Mutating a nanobody against a tail assembly protein

Target, a tail assembly protein or one domain of it: MTTNSPVVVTMKDIRACKMCSGGTRDFFRRHNMDWSKFLAEGLPEEQFIATGDAMAMQVVNKARERHGR

Starting nanobody: QVQLVESGGGSVQPGESLRLSCQASGRISSFIAMAWYRQAPGKQRELVARIFSSGSTIYGDSAWGRFTISRDNTRNTVYLQMTSLNVEDTAVYYCNGIRYRGSSYTGIYQYWGRGTQVTVSS

A model of the two together, with the target as the first chain:
Amino acid sequence: MTTNSPVVVTMKDIRACKMCSGGTRDFFRRHNMDWSKFLAEGLPEEQFIATGDAMAMQVVNKARERHGR
Amino acid sequence: QVQLVESGGGSVQPGESLRLSCQASGRISSFIAMAWYRQAPGKQRELVARIFSSGSTIYGDSAWGRFTISRDNTRNTVYLQMTSLNVEDTAVYYCNGIRYRGSSYTGIYQYWGRGTQVTVSS
Repeated sequence: MTTNSPVVVTMKDIRACKMCSGGTRDFFRRHNMDWSKFLAEGLPEEQFIATGDAMAMQVVNKARERHGR
Repeated sequence: QVQLVESGGGSVQPGESLRLSCQASGRISSFIAMAWYRQAPGKQRELVARIFSSGSTIYGDSAWGRFTISRDNTRNTVYLQMTSLNVEDTAVYYCNGIRYRGSSYTGIYQYWGRGTQVTVSS
């Protein structure tokens, strides 16, 4: 199976990084990421990667690990 | 090494339009995303608009409904069409690009332009 499909980041990945919910919501606000959509269905990893933020990359790495990457 | 160069800034009156251009020295099709940010005096740099390689877009709160990001891969250029400008849009506008470091997709390169000044005054 190809593994190049976009990984979806969810709240599981935030928790795996042990980040507080207040800091996460502020991050979403600063980068105009849809918090409600994130809670409901997650967001594609590209939105996190596109921020250029080191903590966002940590979250992406956890999501990739969860999907076997 | 990729260079990003902004142009199209200038002074305009409220209600007028401007189109900013960002020319890349390399292929923009290799970027995960390109974006426009802006920074007004005394304020933090904020996202204005982002366009992903897929063509999907995200707009900052300040840009909603007035600005459009687009790109032309053949010209290696990203545009920001700004309409209904007001005094609060006065800022330096920066082009930004993100691409993967190597084929492993585990790291990124981030590129910034020097910025172009937009001034809206009556």

The site is mostly helical. In the starting complex, the binder's CDR2 lies against target Glu46, Gln47 and Ala50 and reaches loop residue Asn32, while CDR3 meets target Ile49, Ala50, Gly52 and Arg64. Numbering is sequential along each chain, with no antibody scheme applied, and every mutation is in the binder. All structures and binding effects here are computed estimates that experiments would have to confirm. Each variant is compared with the baseline, the best design up to that point.

1. With T106H, predicted recognition of the target continues essentially unaltered. Thr106 in CDR3 only grazes target Met57 and Arg64, and histidine finds no lasting contact, so there seems little to lose or gain. The starting design remains the baseline.

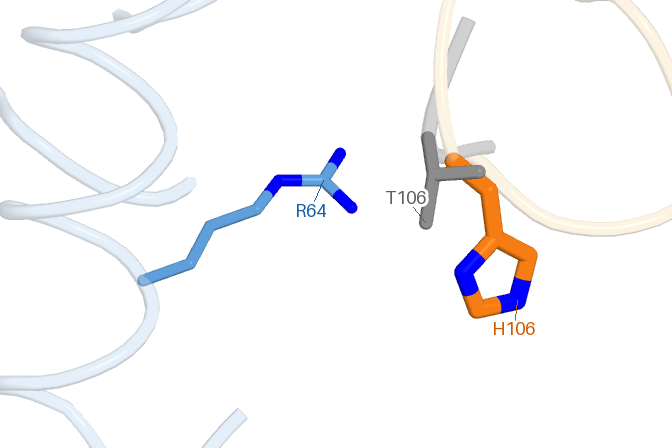
T106H near target Arg64, with the old side chain in gray, the new one in orange and the target in blue. These views use one predicted model apiece and draw its polar contacts as dashes; a bond that most other predictions lack is treated as absent in the text.

2. In the model, A33Y with I98Y appears to compromise binding, and both are dropped. Binder Ala33 in CDR1 skims target Ala50, and Ile98 in CDR3 packs against it. The variant cannot be placed reliably on the target. Two aromatic rings may crowd this spot, though either could be responsible.

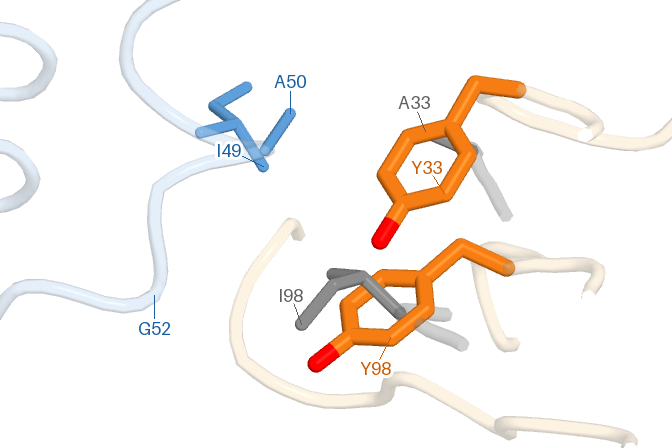
I98Y and A33Y with target Ile49, Ala50 and Gly52.

3. Y59V comes out as affinity-enhancing in the prediction and becomes the baseline. This CDR2 position hydrogen-bonds to target Asn32 through its backbone, which valine does as well as tyrosine. The new contacts lie elsewhere: binder framework residue Gln44 hydrogen-bonds to target Arg29 and packs against Arg30. The nanobody may settle slightly differently, but the local contacts do not explain the gain.

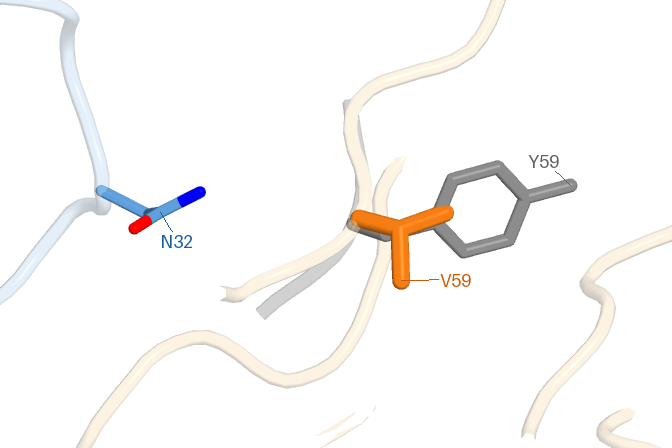
Y59V beside target Asn32.

4. After R50V and F52K, the binder is expected to hold the target far more loosely than the baseline does. In CDR2, Arg50 hydrogen-bonds to the backbone of target Ala50 and packs on that residue, while Phe52 covers target Glu46, Gln47 and Ala50. No dependable binding mode emerges. Valine cannot make the arginine's bond and lysine lacks the ring's flat surface, so both losses may count. Neither mutation is kept.

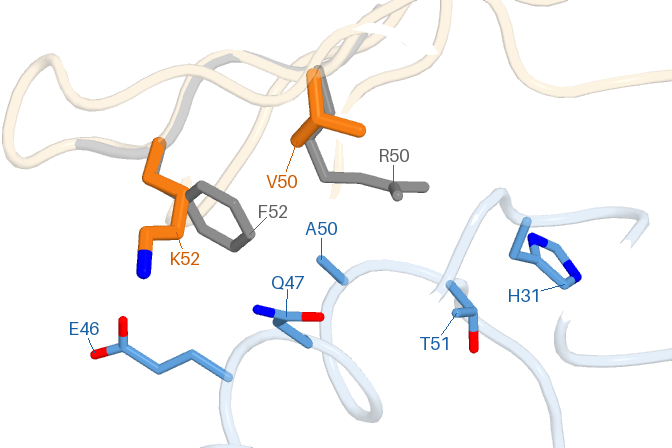
F52K and R50V laid onto the earlier pose, with target His31, Glu46, Gln47, Ala50 and Thr51.

5. Here A33Y, Y105N, T106V and I108N sharply lower predicted binding and are discarded. Binder Ala33 and Thr106 make only glancing contacts, but in CDR3 the Tyr105 backbone bonds to target Arg64 and Ile108 rests on target Gly52. The variant's position is uncertain. A polar asparagine at 108 plausibly weakens the packing, and Tyr33 recurs from variant 2, but the four effects cannot be separated.

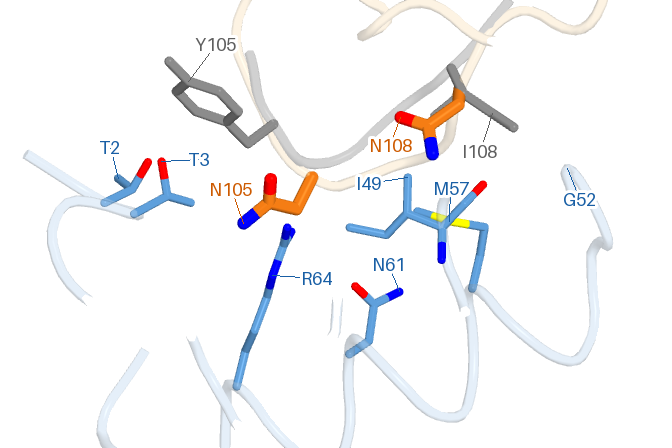
Y105N and I108N laid onto the earlier pose, with target residues including Ile49, Gly52, Met57 and Arg64.

6. T106H, now on the Val59 background, has a neutral influence on computed binding. Histidine again gives up the threonine's faint touch on target Met57 and Arg64. Binder Ile58 gains packing on target Asn32, and binder Tyr105 on Arg64, with no net benefit. The baseline stands.

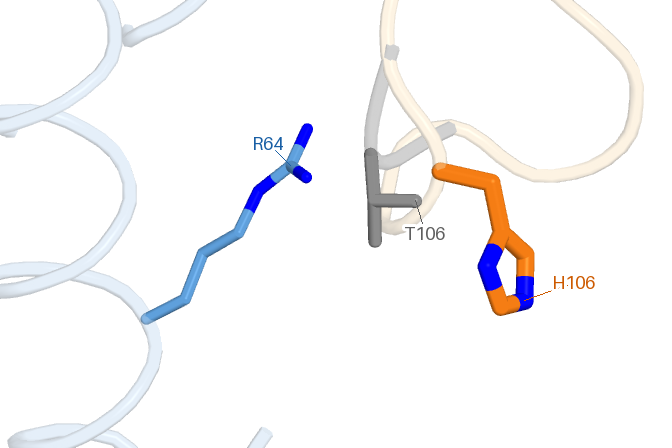
T106H in the Val59 design, near target Arg64.

7. Should R50Y and F52T be made, recognition is predicted to deteriorate severely, so the baseline is retained. These replace the same two CDR2 residues around target Ala50 as variant 4, and again the complex has no trustworthy arrangement. Tyrosine probably cannot reproduce the arginine's reach to the backbone, and threonine offers much less packing surface than phenylalanine.

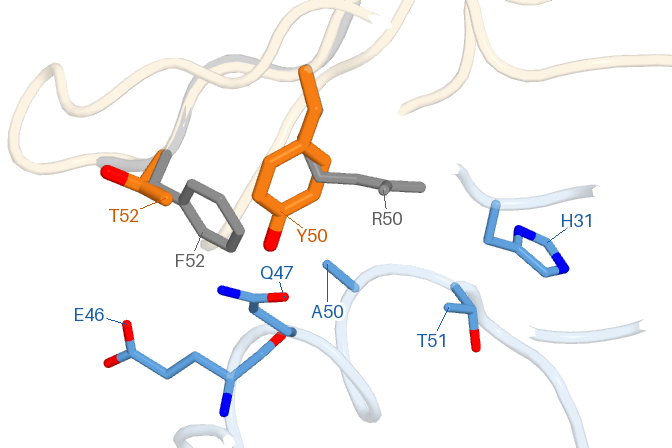
R50Y and F52T laid onto the earlier pose, with target His31, Glu46, Gln47, Ala50 and Thr51.

8. By the calculation, I32N, R50V, V59I and I108V together appear to compromise binding badly, and none is adopted. In the baseline, binder Ile32 brushes target Ile49, Val59 bonds to target Asn32 and Ile108 sits on target Gly52. The variant finds no convincing placement. Since Phe52 is intact this time, suspicion falls on losing binder Arg50, although three other mutations accompany it.

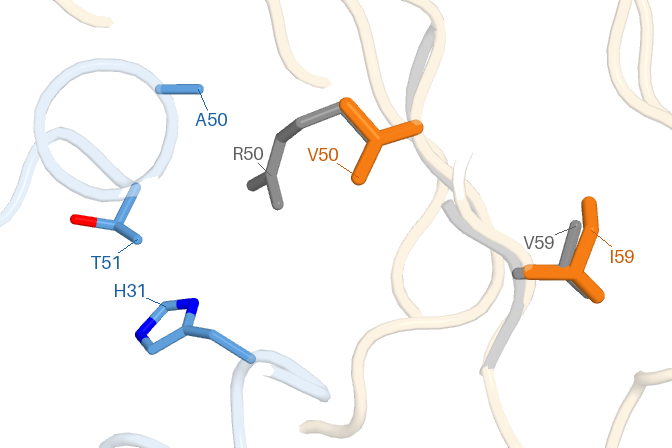
R50V and V59I laid onto the earlier pose, with target His31, Ala50 and Thr51.

9. The prediction for N96R with Y105E is strongly affinity-reducing, and the baseline stays. Asn96 in CDR3 just reaches target Ala50, and the Tyr105 backbone bonds to target Arg64. Glutamate might seem a natural partner for that arginine, yet no reliable complex results. Arg96 may be too bulky for its position, or the tyrosine may help shape the loop.

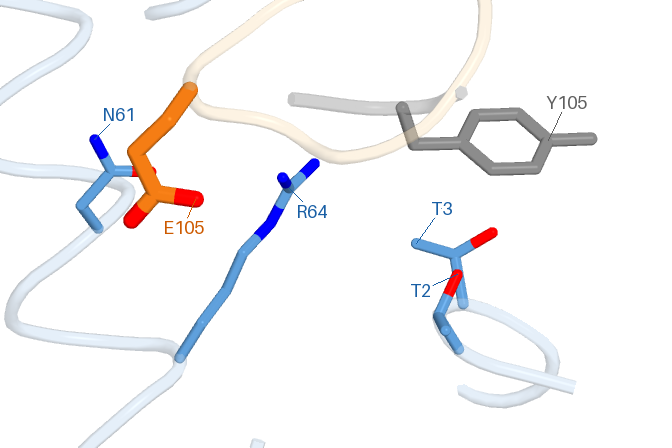
Y105E laid onto the earlier pose, with target Thr2, Thr3, Asn61 and Arg64.

10. After F52L and I58M, the modelled binder holds the target more tightly than the baseline does, and both carry forward. Leu52 touches target Glu46, Gln47 and Ala50 more lightly than the ring did, while Met58 keeps the packing on Gln47. Binder Ala33 now packs on target Ala50, and binder Arg50 bonds to target His31. In exchange, framework Tyr37 loses its bond and packing with His31, and Gln44 its bond to target Arg29. The contacts are redistributed, with no clear single source for the gain.

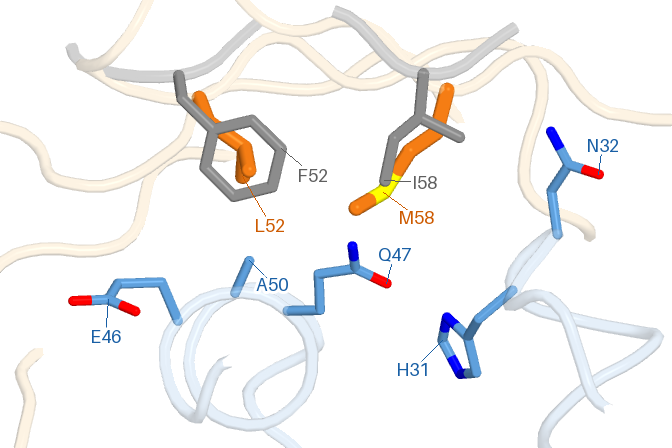
F52L and I58M with target His31, Asn32, Glu46, Gln47 and Ala50.

11. Here V59Y, S103A, T106D and Y109E keep predicted binding steady and are not taken up. Tyr59 retains the backbone bond to target Asn32, and CDR3 positions 103 and 109 have no persistent contact before or after. Asp106 comes just within reach of target Arg64, and binder Ile98 adds packing on target Gly52. Undoing Y59V carries no visible cost in this combination, so the benefit of valine may depend on context.

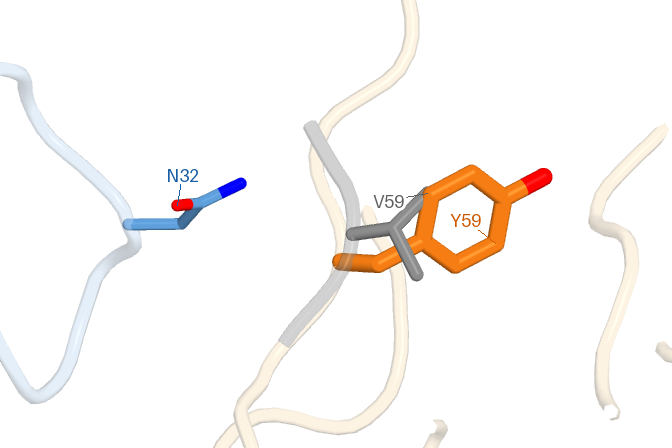
V59Y beside target Asn32.

12. L52F, G107E, I108L and Q110N within the binding region favor modelled binding and give a new baseline. The restored Phe52 packs on target Glu46 and Ala50, while Glu107 just grazes target Met57. Leu108 spans target Ile49, Gly52 and Met57, where isoleucine packed only on Gly52. Asn110 keeps the glutamine's bond to the Gly52 backbone and also packs there. Binder Tyr37 and Gln44 recover their lost contacts, while binder Arg50 releases target His31 and Tyr100 leaves Ile49. A closer fit around the exposed glycine is a plausible explanation, though no mutation is isolated.

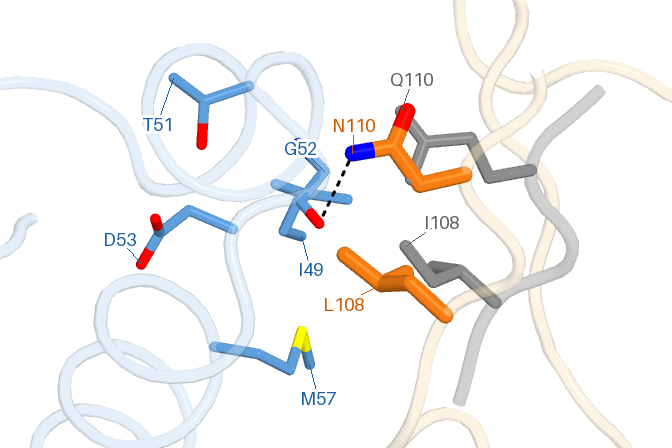
I108L and Q110N with target Ile49, Thr51, Gly52, Asp53 and Met57.

13. If Y105G and N110S are made, predicted recognition deteriorates markedly, so both are left out. Gly105 loses the backbone bond to target Arg64, and Ser110 loses both the bond and the packing at target Gly52. Other CDR3 contacts of this baseline also go: Tyr100 to Arg64, Thr106 to target Asn61 and Leu108 to Gly52. Glycine may make the loop too flexible, and serine is probably too short to anchor it.

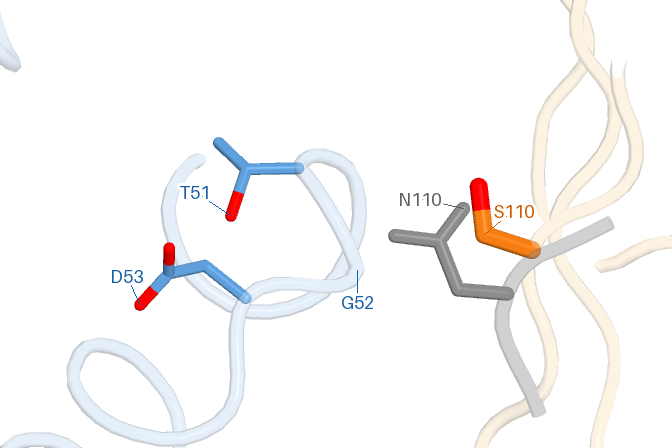
N110S with target Thr51, Gly52 and Asp53.

14. In the model, T106H on this baseline again appears to be neutral, and threonine stays. Position 106 now packs on target Asn61 and bonds to it through the backbone. Histidine preserves both contacts, as one might expect when the hydrogen bond needs no particular side chain.

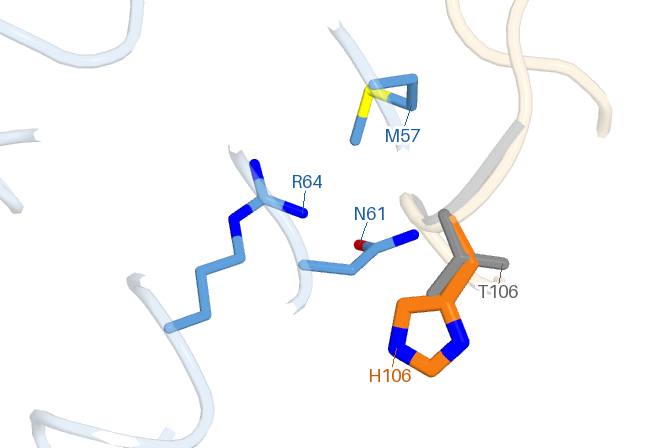
T106H with target Met57, Asn61 and Arg64.

15. M58N, R101V, T106D and L108I are computed to be strongly affinity-reducing and are set aside. Asn58 trades packing on target Gln47 for hydrogen bonds and packing at target Asn32, while position 101 stays out of steady contact. Asp106 loses target Asn61, and Ile108 keeps only Met57 of the leucine's three partners. Binder Ile98 leaves target Gly52, and Tyr100 and Tyr105 lose their bonds to target Arg64, although Tyr105 now packs on Ile49 and Arg64. The new CDR2 bonds apparently cannot offset a displaced CDR3.

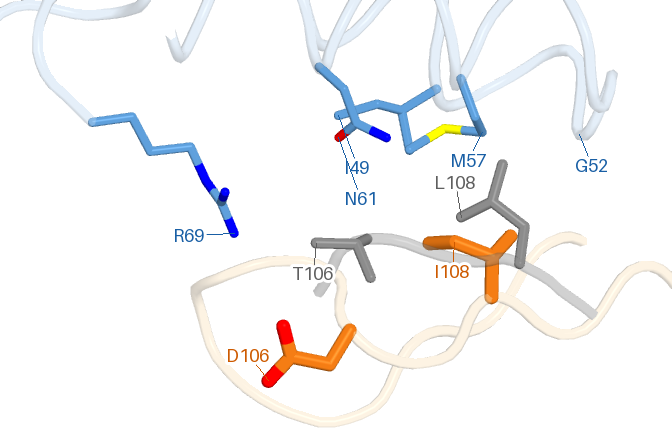
L108I and T106D with target Ile49, Gly52, Met57, Asn61 and Arg69.

16. After M58N, E107G, L108I and N110H, the predicted hold is much looser than the baseline's, and all four are dropped. They alter the residues meeting target Gln47, Ile49, Gly52 and Met57, and the binder can no longer be positioned with confidence. Gly107 and Ile108 both served in earlier baselines, which points tentatively to Asn58, His110 or the combination.

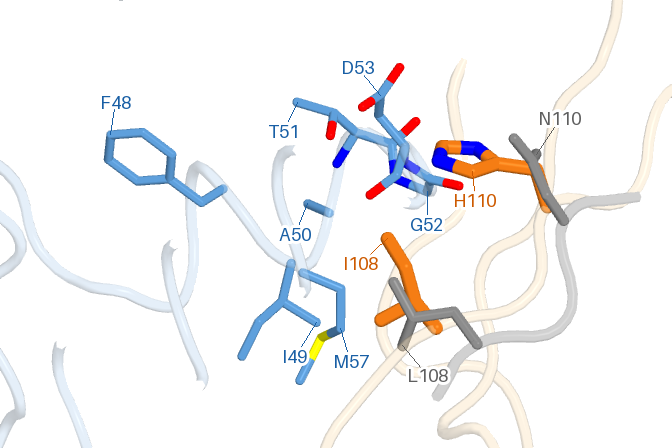
L108I and N110H laid onto the earlier pose, with target residues including Ile49, Gly52, Asp53 and Met57.

17. Here F52V with S54F greatly lowers expected binding, leaving the baseline unchanged. Binder Phe52 packs on target Glu46 and Ala50, whereas Ser54 has no regular partner. The variant has no well-defined binding mode. Leucine was acceptable at 52, so valine may be too short, or the new ring at 54 may disturb CDR2.

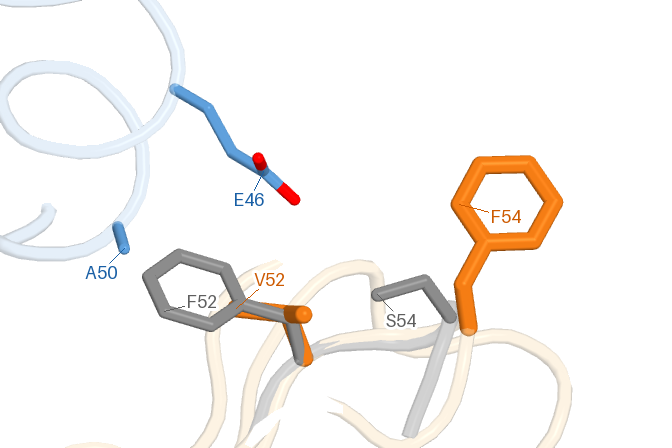
F52V and S54F laid onto the earlier pose, with target Glu46 and Ala50.

The best design overall is variant 12, carrying I58M, Y59V, G107E, I108L and Q110N relative to the start. It is predicted to bind far better than the starting nanobody, and its interface is modelled with confidence.

Final nanobody: QVQLVESGGGSVQPGESLRLSCQASGRISSFIAMAWYRQAPGKQRELVARIFSSGSTMVGDSAWGRFTISRDNTRNTVYLQMTSLNVEDTAVYYCNGIRYRGSSYTELYNYWGRGTQVTVSS

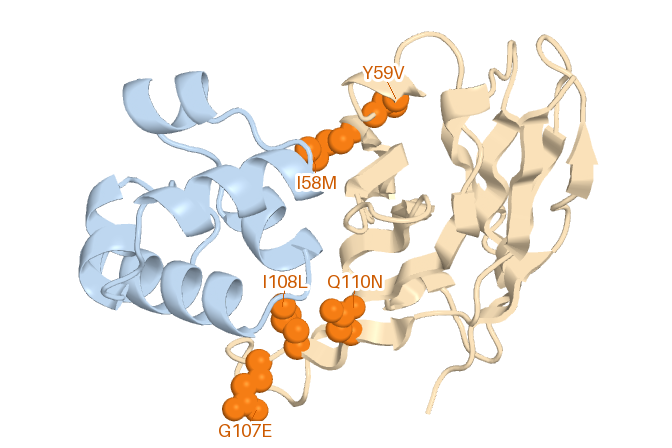
The final complex, with the target in pale blue, the binder in pale orange and side chains that differ from the start as orange spheres.

The predictions favor a binder that closely surrounds target Ala50 and Gly52, whose minimal side chains leave the backbone accessible. At Ala50, that means binder Arg50 for the hydrogen bond, a small Ala33, an aliphatic Ile98 and a sizeable hydrophobic residue at 52, either phenylalanine or leucine. At Gly52, they favor an amide at binder position 110 and Leu108 reaching across to target Ile49 and Met57.

On one flank, binder Met58 packs on target Gln47 and the Val59 backbone bonds to Asn32. The binder's framework contributes too, with Tyr37, Gln44, Glu46 and Leu47 engaging target Arg29, Arg30 and His31, including a salt bridge from binder Glu46 to Arg29. On the other flank, binder Tyr100 and the Tyr105 backbone bond to target Arg64, while threonine or histidine at 106 meets Asn61.

The predictions argue against replacing binder Arg50 or Tyr105, crowding target Ala50 with bulky residues, putting short or charged side chains at 52, using asparagine at 58 or 108, and removing the amide at 110. These cautions all come from combined mutations, so each is an inference about the individual position.